# Nanobody variants against a UDP-N-acetylenolpyruvoylglucosamine reductase

The target is the FAD-binding PCMH-type domain of UDP-N-acetylenolpyruvoylglucosamine reductase from *Buchnera aphidicola* subsp. *Baizongia pistaciae*.

Target sequence: INVFAKKIIIVKTIKTLIKTWKKCNQENLPFLLLGKGSNVLFTKNYNGFVVVNRISGITIHEQKDYWLLHVKGGTKWNNLVKYTIQKKIYGLENLALIPGTVGAAPIQNIGAYGVEFKDVCQYVDVLYLNNSKIVRINSNNCLFGYRDSIFKKKHNPNSIILSVGIKLPKT

Starting nanobody, numbered sequentially rather than by an antibody scheme: QLQLVESGGGLVQAGGSLRLSCTASGSMNNAGWFRQGPGKEREFVASINRGATDSYYVDSVKGRFTISRDNAKNTLYLQMNSLKSEDTAVYYCAASTVVRGIIDIHWGKGTRVTVSS

All structures and changes in binding here are predictions, not measurements.

## 1. I102E

In the computational model, does the nanobody mutation I102E tighten or loosen the complex?

It loosens the modelled complex, so the starting design remains the current lead. The binder's I102 only grazes target Q108, and the glutamate variant cannot be placed reliably. So light a contact does little to explain the loss.

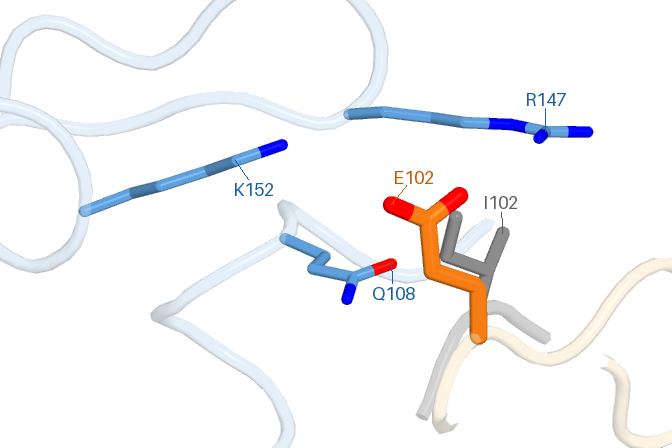
I102E overlaid on the earlier pose, with the old side chain gray, the new one orange, and target Q108, R147 and K152 blue. Each close-up shows one of several predicted models, with close polar atoms joined by dashes; the text counts only contacts that most of the models share.

## 2. I105W

Would I105W count as an affinity-maturing mutation?

No, it erodes predicted affinity and is dropped. The binder's I105 rests against target I98 and A112, whereas the variant has no dependable pose. The much larger indole may be hard to accommodate in this design.

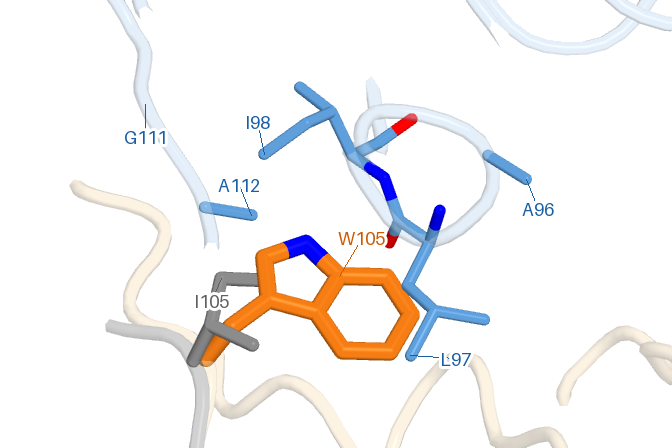
I105W overlaid on the earlier pose, with target L97, I98, G111 and A112.

## 3. I103R

True or false: the I103R variant and the current lead are predicted to bind about equally?

False; the variant is predicted to bind worse and is set aside. The binder's I103 lies against target I98 and P99. Arginine leaves the pose uncertain, probably because these nonpolar side chains offer its charge no partner.

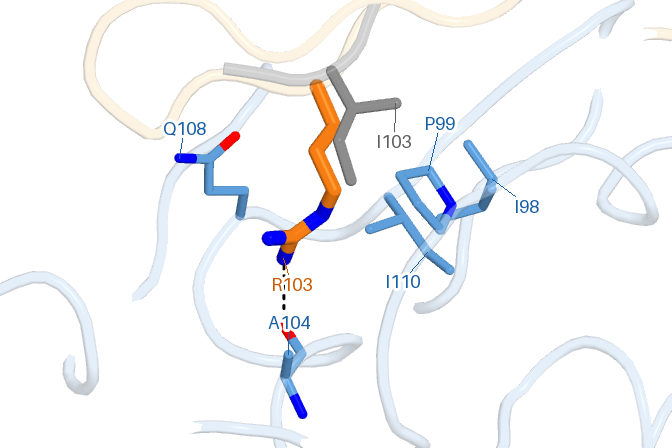
I103R with target I98, P99, Q108 and I110.

## 4. S96L

How does S96L change binding?

It sharply erodes predicted binding and is discarded. The binder's S96 hydrogen-bonds to the backbone of target L97, while leucine yields no convincing complex. A serine that close to the target's main chain may leave little room for a bulky replacement.

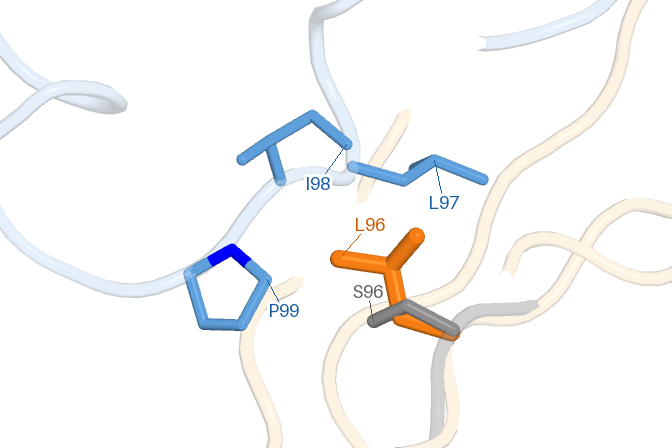
S96L overlaid on the earlier pose, with target L97, I98 and P99.

## 5. G101R

How would binding shift if the binder took on G101R?

It is predicted to weaken, so glycine stays. The binder's G101 makes a backbone hydrogen bond to target Q108, and the variant's placement is unclear. Glycine allows backbone angles that strain other residues, which may help the loop form this bond.

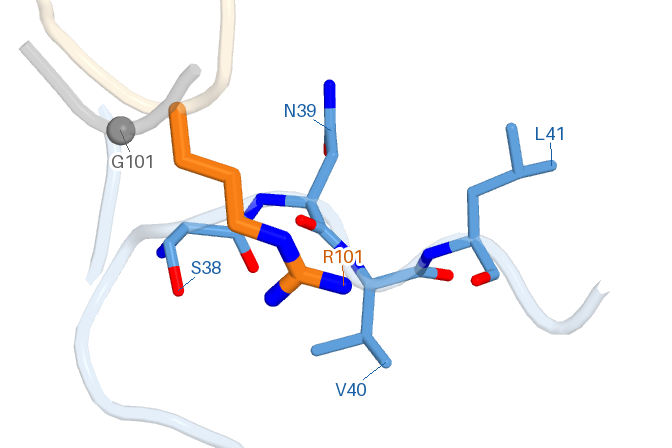
G101R overlaid on the earlier pose, with target S38, N39, V40 and L41.

## 6. S96A

Does S96A tighten or loosen the modelled complex?

It tightens the modelled complex, and this variant becomes the current lead. The binder gives up serine's hydrogen bond to the target L97 backbone, and alanine only brushes target L97 and P99. Perhaps that bond does not repay the cost of stripping water from the hydroxyl. Taken with S96L, this suggests a snug site suited to a small nonpolar group.

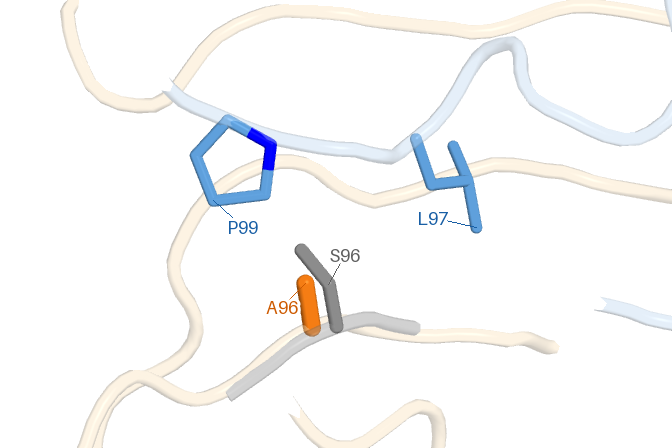
S96A with target L97 and P99.

## 7. Y56E

Would Y56E be expected to mature affinity?

No, computed affinity falls, and the current lead stands. The binder's Y56 leans on target K82 and I85; with glutamate, no trustworthy pose emerges. An acid could pair with the lysine, but covering the isoleucine and the lysine's hydrocarbon stem seems to matter more.

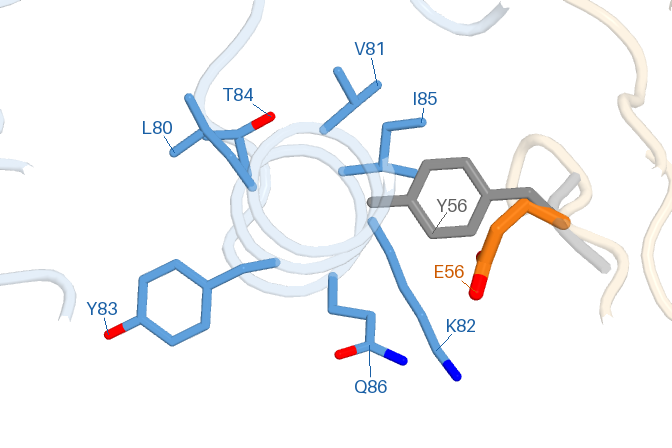
Y56E with target V81, K82 and I85.

## 8. D54N

The D54N variant and the current lead bind about equally in the model: true or false?

False; modelled binding is worse, so aspartate stays. The binder's D54 forms a salt bridge with target K82, while the variant cannot be positioned with confidence. Asparagine is similar in shape but neutral, which points to the charge as the useful feature.

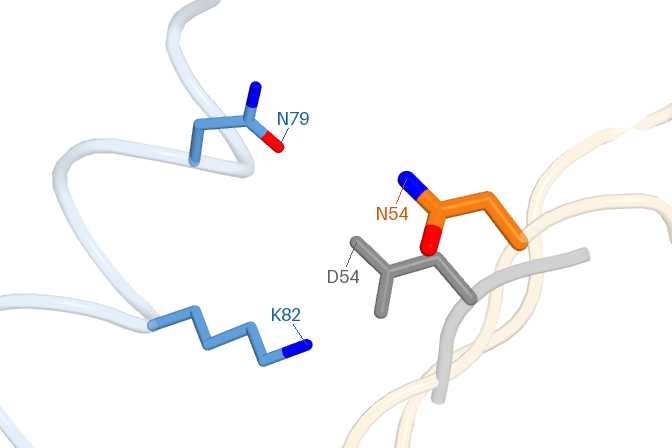
D54N with target N79 and K82.

## 9. V98R

Briefly, what does V98R do to binding?

It greatly weakens predicted binding and is not kept. The binder's V98 makes only glancing contact with target P99, yet arginine leaves the complex poorly defined. Crowding or a buried charge seems a likelier cause than the loss of that contact.

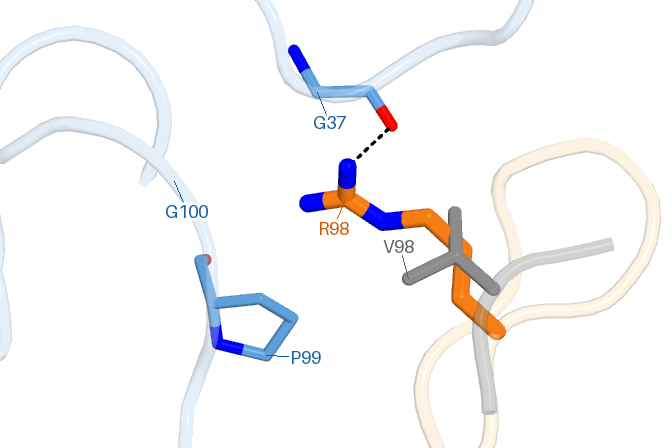
V98R with target G37, P99 and G100.

## 10. N30D

Which way would binding move with N30D?

It is expected to weaken, so asparagine stays. The binder's N30 sits against target L97 and hydrogen-bonds to its backbone; the variant finds no reliable arrangement. If the partner is a backbone carbonyl, asparagine can donate a hydrogen bond that charged aspartate cannot.

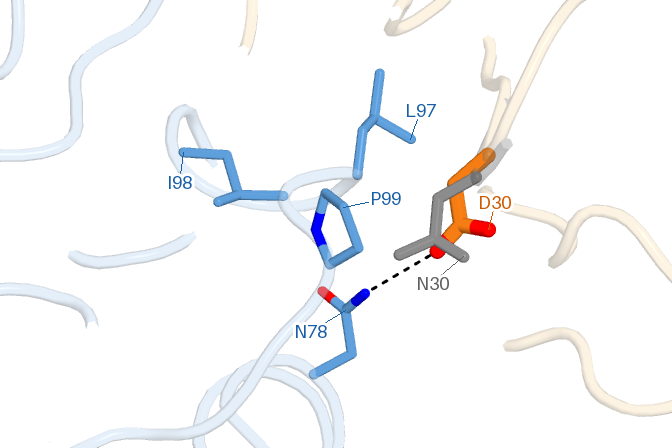
N30D with target N78, L97, I98 and P99.

## 11. R100Y

In the model, is the complex tighter or looser with R100Y?

The modelled complex is looser, and the current lead is unchanged. Neither arginine nor tyrosine at binder position 100 touches the target consistently, so the contacts do not explain this result.

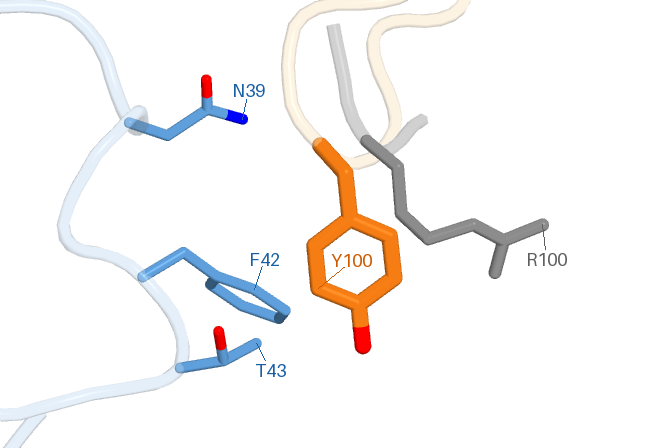
R100Y with target N39, F42 and T43.

## 12. N29G

Does N29G qualify as affinity-maturing?

No, predicted affinity drops steeply, and the mutation is discarded. The binder's N29 rests on target P99, and the glycine variant has no clear binding mode. Removing the side chain may both forfeit that contact and make the loop too flexible.

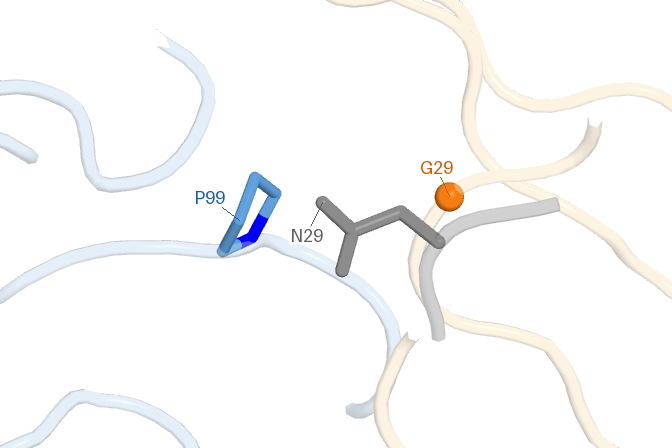
N29G with target P99.

## 13. Y56F

True or false: the Y56F variant about matches the current lead in predicted binding?

False; it is predicted to bind better and becomes the current lead, carrying S96A along. Like tyrosine, the binder's F56 contacts target K82 and I85, but it also reaches target V81 and A96. Without its hydroxyl, the ring plausibly settles better into this nonpolar patch, consistent with the Y56E result. The gain comes despite losing the salt bridge between binder D104 and target R147.

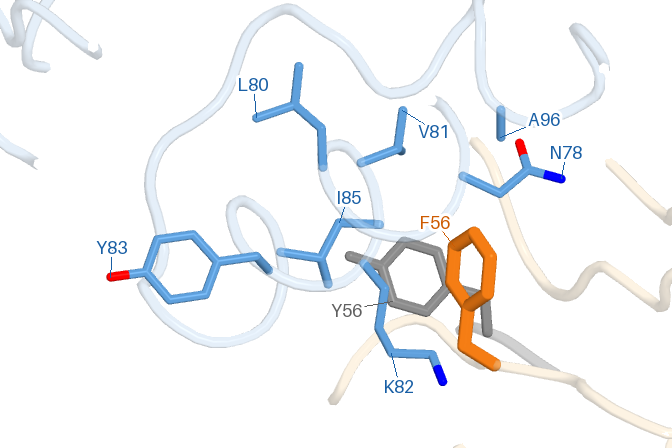
Y56F with target V81, K82, I85 and A96.

## 14. I105W

In short, how does I105W change binding with S96A and Y56F in place?

It severely erodes computed binding, so the current lead stands. The binder's I105 still nestles against target I98 and A112, and the tryptophan variant again lacks a credible pose. These two earlier mutations apparently do not help the larger ring fit.

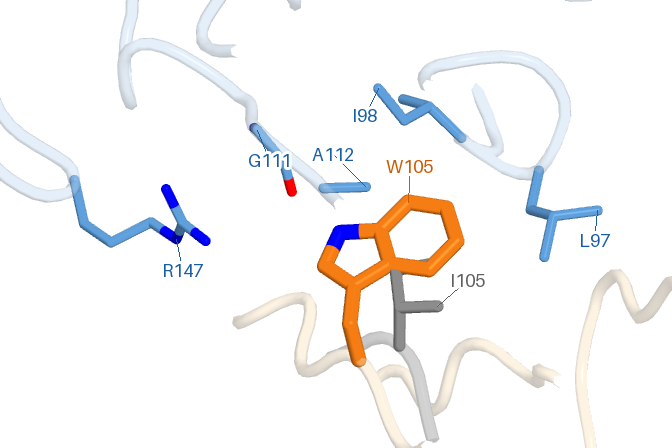
I105W with target L97, I98, G111, A112 and R147.

## 15. G32W

How would binding respond if the binder acquired G32W?

It is predicted to weaken greatly, so glycine stays. The binder's G32 just reaches target L97, and tryptophan leaves the binding geometry unresolved. The lack of a side chain here may be what gives that leucine room.

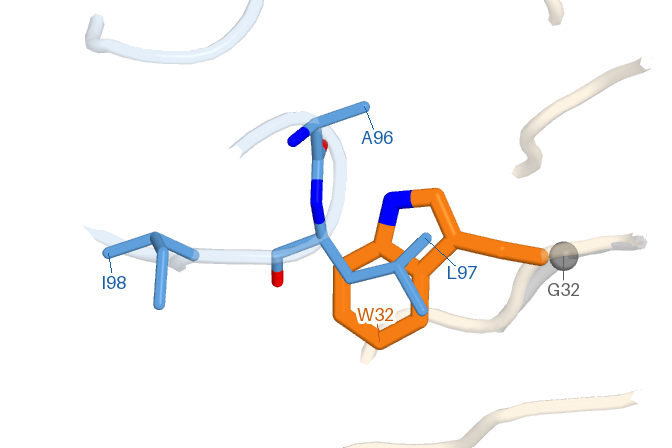
G32W overlaid on the earlier pose, with target A96, L97 and I98.

## 16. A95S and I105W

Together, do A95S and I105W tighten or loosen the modelled complex?

They tighten the modelled complex, and both are kept. The binder's W105 retains isoleucine's contacts with target I98 and A112, adds packing against target L97, and hydrogen-bonds to the target G111 backbone. An indole offers both a broad nonpolar face and an NH donor. Binder position 95 only skims target L97, as either alanine or serine.

Elsewhere, binder R42 and F44 gain backbone hydrogen bonds with target N94, binder S47 gains a hydrogen bond to target N78, and binder I103 stops packing against target P99.

I105W alone harms predicted binding in the same lead, so A95S appears to change how tryptophan is accommodated, though its contacts do not reveal how. A95S is never tried alone, so the tryptophan's share of the gain is unknown.

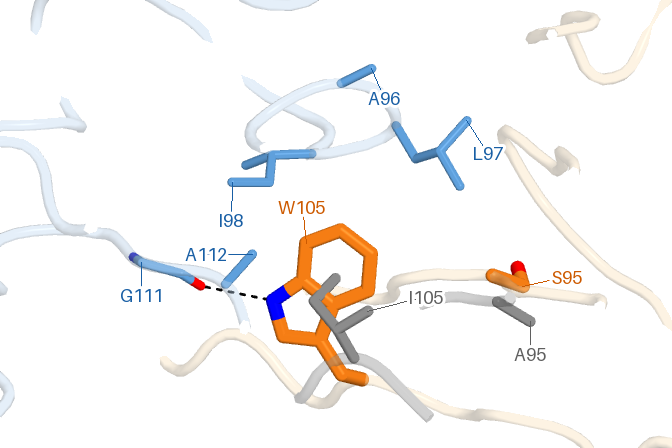
A95S and I105W with target L97, I98, G111 and A112.

## What the predictions favor

The best design carries Y56F, A95S, S96A and I105W. It is predicted to bind far better than the starting nanobody, with moderate confidence in its modelled interface.

Final sequence: QLQLVESGGGLVQAGGSLRLSCTASGSMNNAGWFRQGPGKEREFVASINRGATDSFYVDSVKGRFTISRDNAKNTLYLQMNSLKSEDTAVYYCASATVVRGIIDWHWGKGTRVTVSS

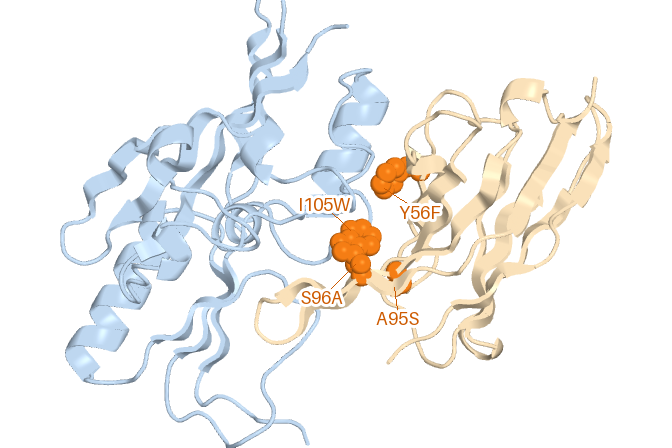
The final complex, with the target pale blue, the binder pale orange and the mutated side chains as orange spheres.

The predictions favor a close fit around target L97, I98 and P99. Binder F34, V98, I103 and W105 supply nonpolar surface, with tryptophan favored only alongside S95. Small residues suit binder positions 32 and 96, and asparagine is preferred to glycine at 29. The binder's N30 amide and G101 backbone provide hydrogen bonds.

Along the target helix bearing V81, K82 and I85, the models favor a nonpolar aromatic ring at binder position 56, with binder F44 also covering I85. Acidic binder residues D54 and D59 pair with target K82 and K88, respectively.

The predictions argue against bulk at binder positions 32, 96 and 101, new charges at 30, 56, 98, 102 and 103, neutralizing D54, and tyrosine at 100, though most of these lessons rest on a single substitution.